Designing a nanobody against acetoacetate decarboxylase

A histidine sits on a strand of our target, acetoacetate decarboxylase from Actinomycetota, where two rings from a 116-residue nanobody meet it. Every structure here is computed, and every effect on binding is a prediction that no experiment has tested.

The target sequence is: MNRYAALTRDPETADLGPDGPKMWSLNLVAHYETDADLVAAVLPRPLEPTDPVVRVNLARVDMPNMTVPLQAGTFSVACRHGDVHGYYDLLMLMSTEGAVTGGRETFGEPKKIGAVSLERTGEGVGAEIVGVMQRAGVDIVEIRGPVAEVLDPGPVSERFAFYYKFLLDPAGDGFDHDPTFVRVRRTQENRRAERVDATIVLRDSAVDPVADLPVRRVIDAVFTESHQTQIGTIVGTVPGEWVWPFRHQRYDGLMARLAPVATGSR

The starting nanobody is: QVQLQESGGGLVQAGGSLRLSCVASGRNSSTYKLVWFRQAPGKERKFVAAISDDKTLYAESVKGRFTISRDNAKNTVHLQMNSLKPEDTAVYYCHSFDELFHTSYWGKGTQVTVSS

This is the structural model for those sequences.
Amino acid sequence: MNRYAALTRDPETADLGPDGPKMWSLNLVAHYETDADLVAAVLPRPLEPTDPVVRVNLARVDMPNMTVPLQAGTFSVACRHGDVHGYYDLLMLMSTEGAVTGGRETFGEPKKIGAVSLERTGEGVGAEIVGVMQRAGVDIVEIRGPVAEVLDPGPVSERFAFYYKFLLDPAGDGFDHDPTFVRVRRTQENRRAERVDATIVLRDSAVDPVADLPVRRVIDAVFTESHQTQIGTIVGTVPGEWVWPFRHQRYDGLMARLAPVATGSR
Amino acid sequence: QVQLQESGGGLVQAGGSLRLSCVASGRNSSTYKLVWFRQAPGKERKFVAAISDDKTLYAESVKGRFTISRDNAKNTVHLQMNSLKPEDTAVYYCHSFDELFHTSYWGKGTQVTVSS
Repeated sequence: MNRYAALTRDPETADLGPDGPKMWSLNLVAHYETDADLVAAVLPRPLEPTDPVVRVNLARVDMPNMTVPLQAGTFSVACRHGDVHGYYDLLMLMSTEGAVTGGRETFGEPKKIGAVSLERTGEGVGAEIVGVMQRAGVDIVEIRGPVAEVLDPGPVSERFAFYYKFLLDPAGDGFDHDPTFVRVRRTQENRRAERVDATIVLRDSAVDPVADLPVRRVIDAVFTESHQTQIGTIVGTVPGEWVWPFRHQRYDGLMARLAPVATGSR
Repeated sequence: QVQLQESGGGLVQAGGSLRLSCVASGRNSSTYKLVWFRQAPGKERKFVAAISDDKTLYAESVKGRFTISRDNAKNTVHLQMNSLKPEDTAVYYCHSFDELFHTSYWGKGTQVTVSS
């Protein structure tokens, strides 16, 4: 038997359906206000800034065919492409290599291996919720607080994210091809929702400089138990020169070497 | 948290009228843009009418027959549907967009059936 040998048929996979794979998750989602000029500076063309809002999601995700839930975290800025409003992820942490490589190669997601914890002590109003994104020995994002209110689960929600999918040229001459501009539609249907009176703490990191987008005001934090879907669409390709100045967002070696310097002039 | 509840669907003969309502409730519900979509069996959802800050927009197929309006005191948007045709048969969905969180919300839908 040689399991590396070419497949003679495709392995059985879960039914993806028209909305892609369905995932069950626990989520702590917070929004905070930051500085508008800082948000504008991190967005590659053709993305445009909208509100100076950061969205953070700390999640425990039940993945098909896995015995242990995926830890997942996202750190995103509000933006738009044309009339479509959504988020651009600056950083995503995943607890498994498969989630990282799959996300980078399928959607162009800026995924890195890291730890995301999400803990609840108690139930209902007064329960303590603590979520942490950790990488390279640093708790780069910490969101914590008591459940203040049990919410109606609400209707099905829909949110877009934007990504740039690219590979580097092996001769060191930029990208091998112009990046693919990807849009992901995510839907969420809650079983439960709880408002959390959260504080958000950001800690600096040479490789994950999330503290560069400071917390000016916590807008909200909501704990949910939800069923989620996602499906990606290729919007098109974009010129490599639009994305190249931002490639350090994906690579620790590049990020760590930067002087504290102006990111993209707008 | 946002709640969207549609009502007012039903069976009606061609040429008849129905009035759909969408009640939005929850935090910040008064700031949402509200849009009606419809979905015929086996078809994709299609735009019908929108209201935002008292500006209205209609799909060509419904102009002059449908009127969208809002009662901000009740957080309710109405769709008055006159001169109904069999091709108006669909599930009608209320759709709200939260500009602050860049998040859309979909109601569960209300069935409208127009018999010939």

Numbering runs sequentially along each chain, without an antibody scheme. That histidine is the target's His85, and the rings are Phe97 and His102 of the binder's CDR3 loop. Further along, the binder's Ser104 and Trp106 form backbone hydrogen bonds with the target's Glu158 and Val156. Each mutant makes one swap in the baseline, our best design so far.

The predicted effect of Y105L on binding, judged against the starting baseline, is a large reduction. Leucine at this CDR3 position still lies against the target's Pro155 and Ser157, but the binder's Gln3 loses its hydrogen bond to the target's Asp152. A flat aromatic ring may suit the proline better than a branched chain does.

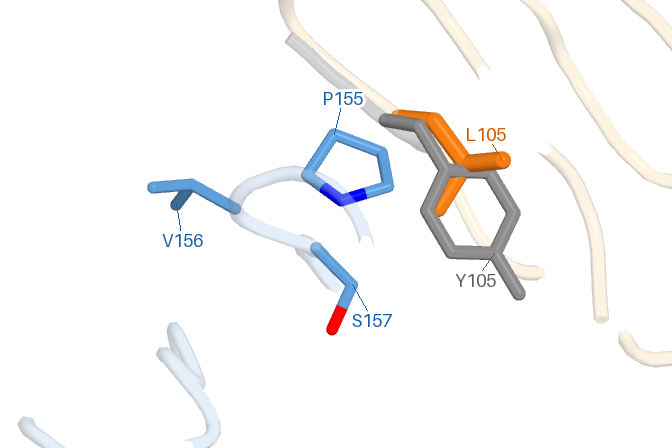
Y105L is shown with the old side chain gray, the new one orange, and target residues Pro155, Val156 and Ser157 blue. Dashes in these pictures mark polar contacts in a single prediction; the text follows the consensus of the predictions, so the two can differ.

Engineered into the baseline, T103I loosens predicted binding. The CDR3 threonine only grazes the target's Ser157, Glu158 and Arg159, while isoleucine settles against Ser157. Closer contact does not help, perhaps because this polar stretch prefers a small polar neighbor.

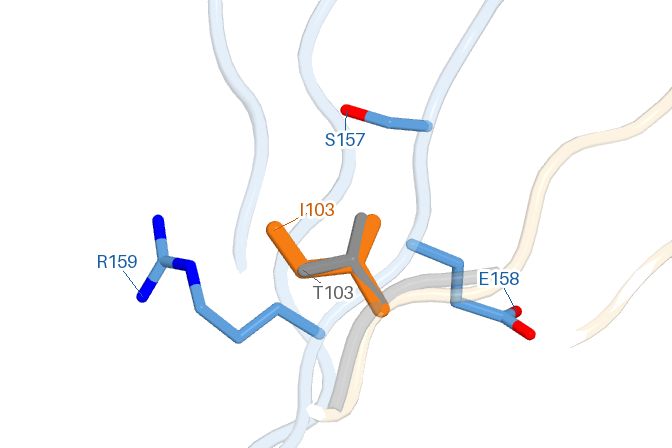
T103I is shown beside target Ser157, Glu158 and Arg159.

The H102Y mutant is expected to associate far less readily than the baseline. His102 hydrogen-bonds to the target's Thr50 and nestles among Ala78, His85, Gly86 and Tyr87. With tyrosine, the nanobody cannot be placed reliably, so a poor fit for the longer side chain is only an inference.

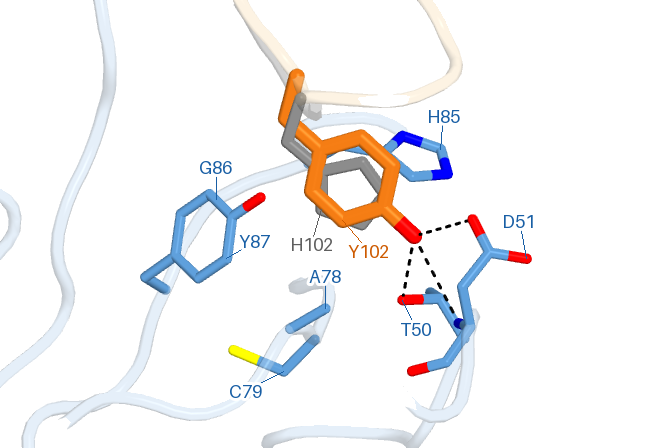
H102Y is shown among target Thr50, Ala78, His85 and Tyr87.

T103R yields a much looser binder in the prediction. Threonine's light contacts give way to an uncertain binding arrangement. Bulk may be unwelcome here, as isoleucine also suggests, and a positive charge could be repelled by the target's Arg159.

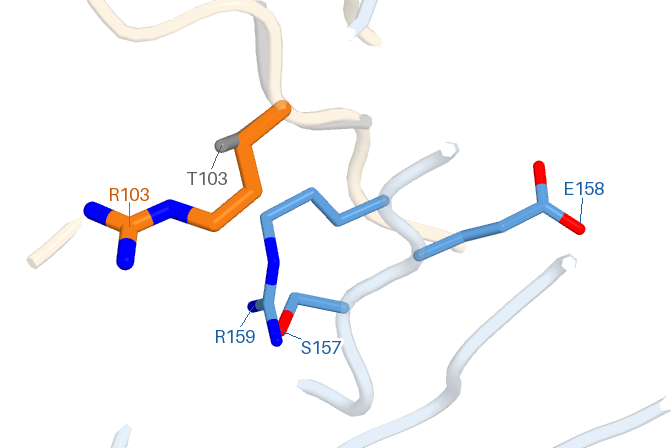
T103R is shown beside target Ser157, Glu158 and Arg159.

The computed effect of H102F is a large loss of binding. Phenylalanine keeps a ring but has no polar atom to replace histidine's bond to the target's Thr50. That could matter, though no dependable complex emerges to confirm it.

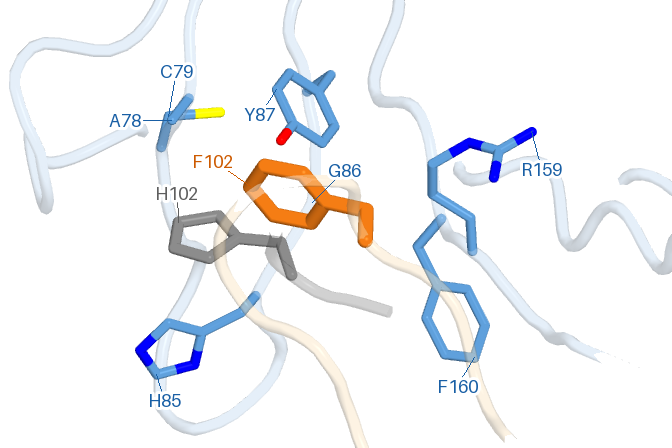
H102F is laid onto the baseline's pose near target Ala78, His85 and Tyr87.

Introduced into the baseline, Y105K sharply weakens predicted binding. A flexible, charged chain replaces the ring resting on the target's Pro155 and Ser157, and the nanobody's position becomes unclear. As with leucine, the missing ring is a plausible cause.

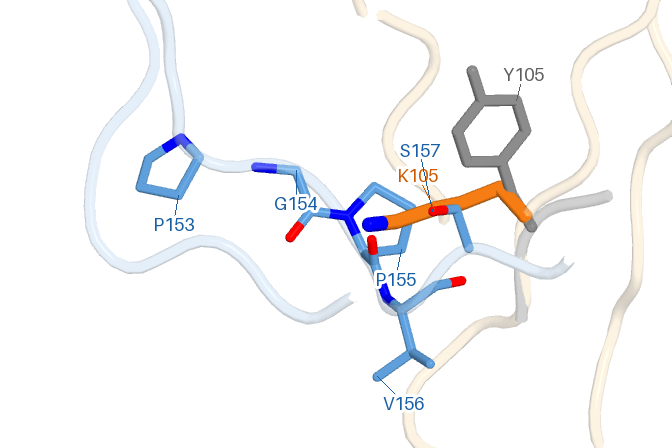
Y105K is laid onto the baseline's pose near target Pro155, Val156 and Ser157.

The L100N mutant is predicted to associate less readily than the baseline. Leu100, in CDR3, brushes the target's Asp51, Val53, Tyr87 and Ile219, whereas asparagine keeps only a faint contact with Asp51. Even loose hydrophobic cover seems to contribute.

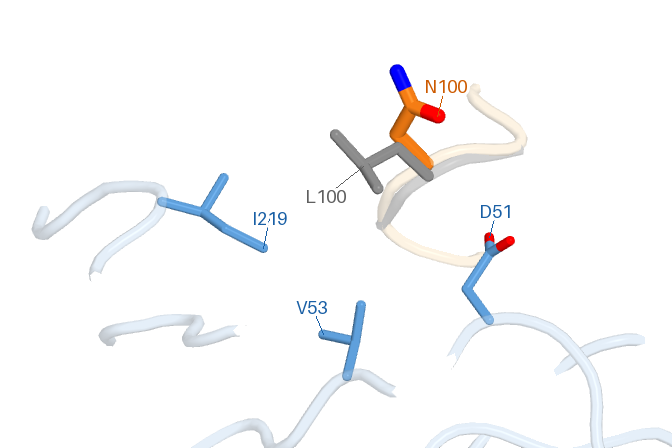
L100N is shown with target Asp51, Val53 and Ile219.

F97W yields a binder predicted to be about equivalent to the baseline. Both rings lean on the target's His85, and the larger one finds no new partner. There appears to be room without reward, so phenylalanine stays.

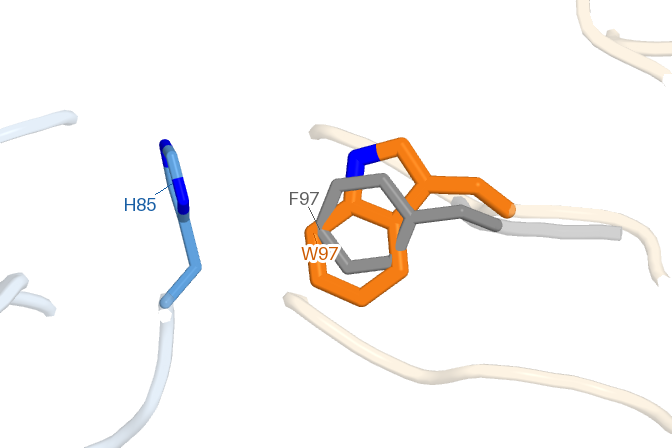
F97W is shown beside target His85.

For Y105R, the modeled effect on binding is a steep reduction. Tyrosine's contacts with the target's Pro155 and Ser157 give way to a complex too uncertain to interpret. Arginine's flat, charged tip is apparently no substitute for an aromatic ring.

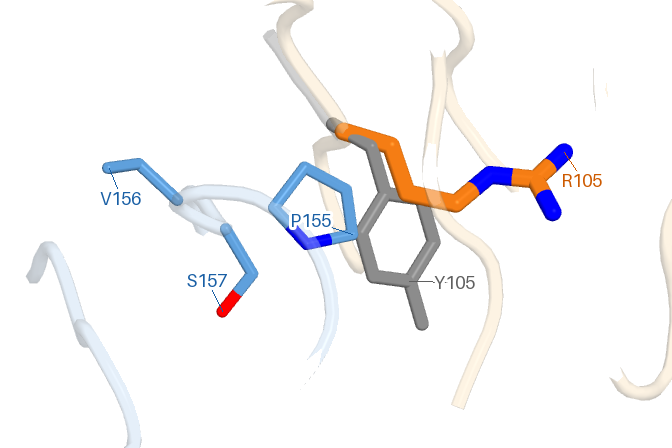
Y105R is laid onto the baseline's pose near target Pro155, Val156 and Ser157.

Built into the baseline, S52K tightens predicted binding. This position lies in CDR2, and neither serine nor lysine makes lasting contact with the target, so direct contacts do not explain the gain. We carry S52K forward as the new baseline.

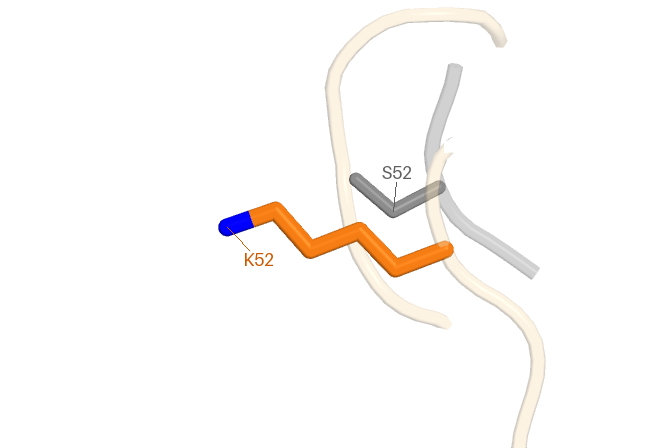
S52K is shown with no target residue close enough to draw.

The H102T mutant is expected to associate far less readily than this new baseline. No trustworthy placement is found. Threonine can form hydrogen bonds, but is probably too short both to reach the target's Thr50 and to fill histidine's space beside His85 and Tyr87.

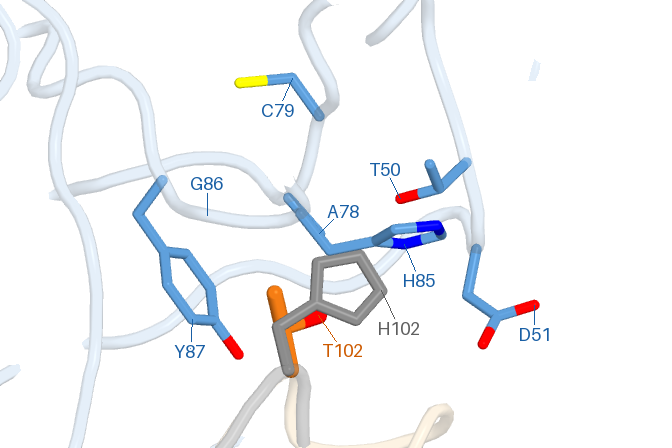
H102T is shown among target Thr50, Ala78, His85 and Tyr87.

F97Y, applied to the baseline, yields a looser predicted binder. The ring now only skims the target's His85. In the binder's framework, Gln1 loses its contact and hydrogen bond with the target's Asp152, while Gln3 comes against that residue. Since tryptophan is tolerated, the hydroxyl is a likelier problem than size alone.

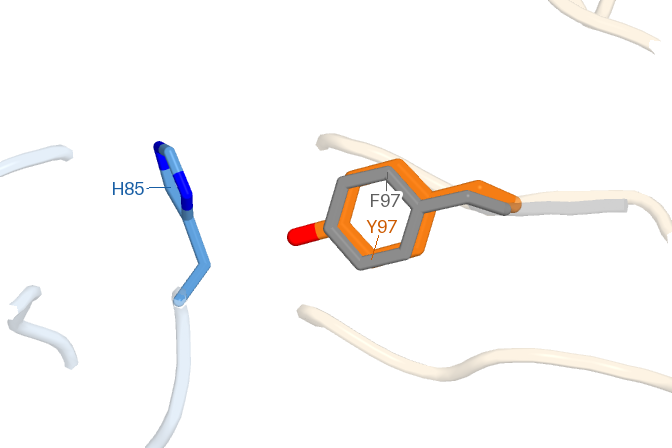
F97Y is shown beside target His85.

The effect of S104G on computed binding is a reduction. Glycine keeps this CDR3 position's backbone bond to the target's Glu158 but loses serine's additional hydrogen bond there. The binder's Trp106 gains contact with Glu158, and its Gln1 no longer rests against the target's Asp152. The missing hydroxyl or a floppier backbone could be responsible.

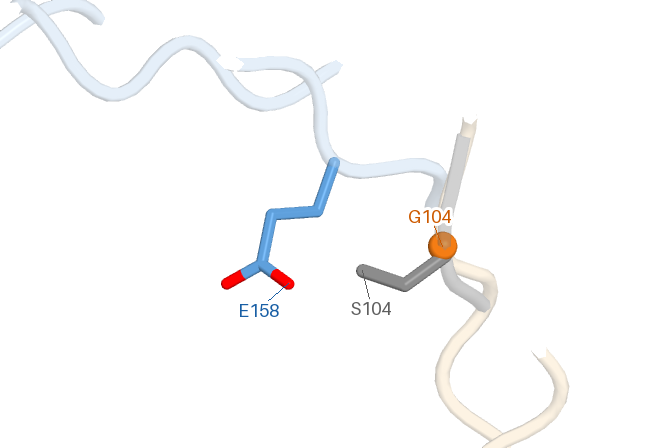
S104G is shown beside target Glu158.

Engineered into the baseline that now carries Lys52, Y105R greatly loosens predicted binding. Once again, without the tyrosine against the target's Pro155 and Ser157, there is no reliable complex. The CDR2 swap does not compensate.

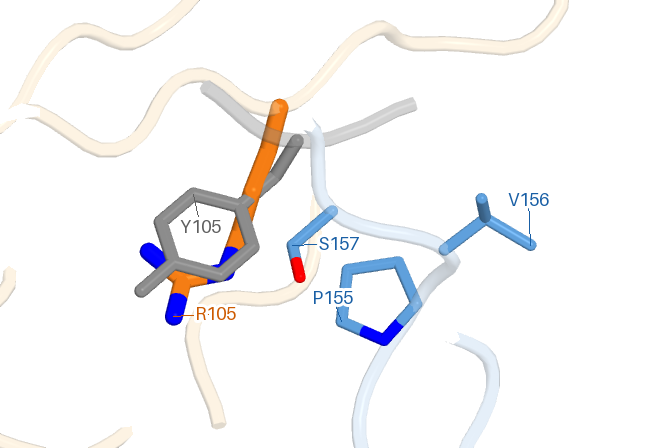
Y105R is shown with target Pro155, Val156 and Ser157.

The F101I mutant is predicted to associate more readily than the baseline. Phe101, in CDR3, touches the target's His31, Ile219 and Asp220 and makes a backbone hydrogen bond to Tyr87. Isoleucine keeps only His31 and that bond, but other binder residues gain: Leu100 meets the target's Ile219, His102 meets Asp51, and Trp106 hydrogen-bonds to Glu158. A smaller hydrophobic side chain may let the loop seat better. F101I joins the baseline, giving S52K/F101I.

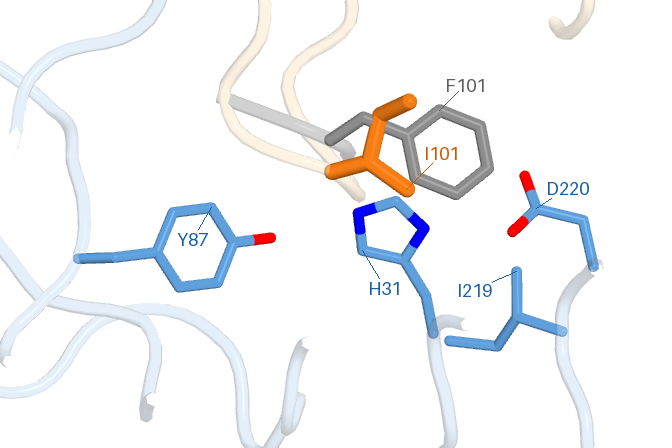
F101I is shown with target His31, Tyr87, Ile219 and Asp220.

I101Q yields a far looser binder in the model. Glutamine retains the contacts with the target's His31 and Tyr87 and even adds a hydrogen bond to Asp220. However, Arg27 in the binder's CDR1 loses its salt bridge to that same aspartate, and His102 loses contact with the target's Asp51. The new bond may displace a more valuable interaction.

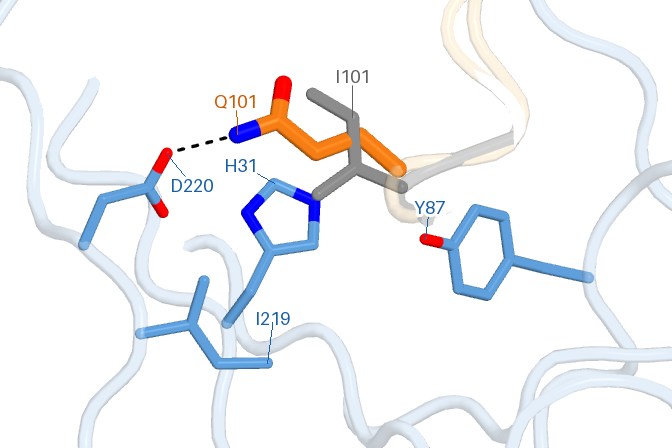
I101Q is shown with target His31, Tyr87, Ile219 and Asp220.

The predicted effect of H102F, judged against the S52K/F101I baseline, is a large reduction. This time we can read the contacts: phenylalanine touches the target's Thr50, Asp51, Val53, Ala78, His85 and Tyr87, but loses the Gly86 contact and the hydrogen bond to Thr50. Filling the space is apparently not enough without histidine's polar ring.

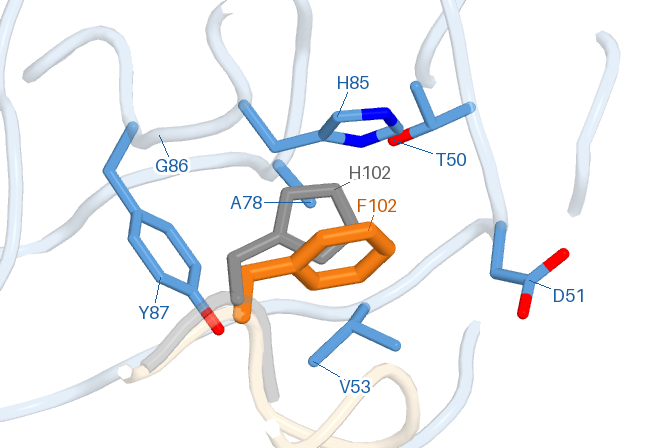
H102F is shown among target Thr50, Asp51, Val53, His85 and Tyr87.

The best design overall is therefore S52K/F101I, with a confidently modeled interface and much better predicted binding than the starting nanobody.

Its sequence is: QVQLQESGGGLVQAGGSLRLSCVASGRNSSTYKLVWFRQAPGKERKFVAAIKDDKTLYAESVKGRFTISRDNAKNTVHLQMNSLKPEDTAVYYCHSFDELIHTSYWGKGTQVTVSS

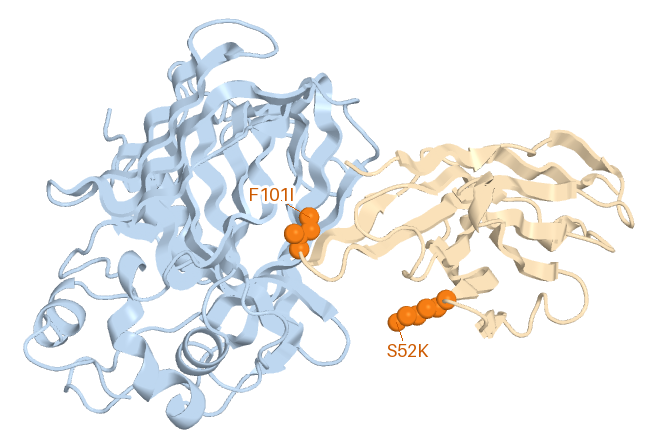
The whole complex shows the target in pale blue and the binder in pale orange, with the S52K/F101I side chains as orange spheres.

So what does this target want from a binder? The predictions favor an interface carried by CDR3, above all by a histidine at 102, bonded to the target's Thr50, and a tyrosine at 105, against Pro155 and Ser157. They favor a compact hydrophobic side chain at 101, leucine at 100, and phenylalanine or tryptophan at 97. Along the target's strand from Val156 to Arg159, they prefer the binder's small polar Thr103 and Ser104, with Ser104 and Trp106 supplying backbone pairing. Lysine at 52 is favored too, for reasons the contacts leave open.

The predictions argue against replacing His102, putting an aliphatic or positively charged chain at 105, adding bulk at 103, or using glycine at 104. They also discourage tyrosine at 97 and polar amides at 100 or 101, even when the swap offers a new hydrogen bond.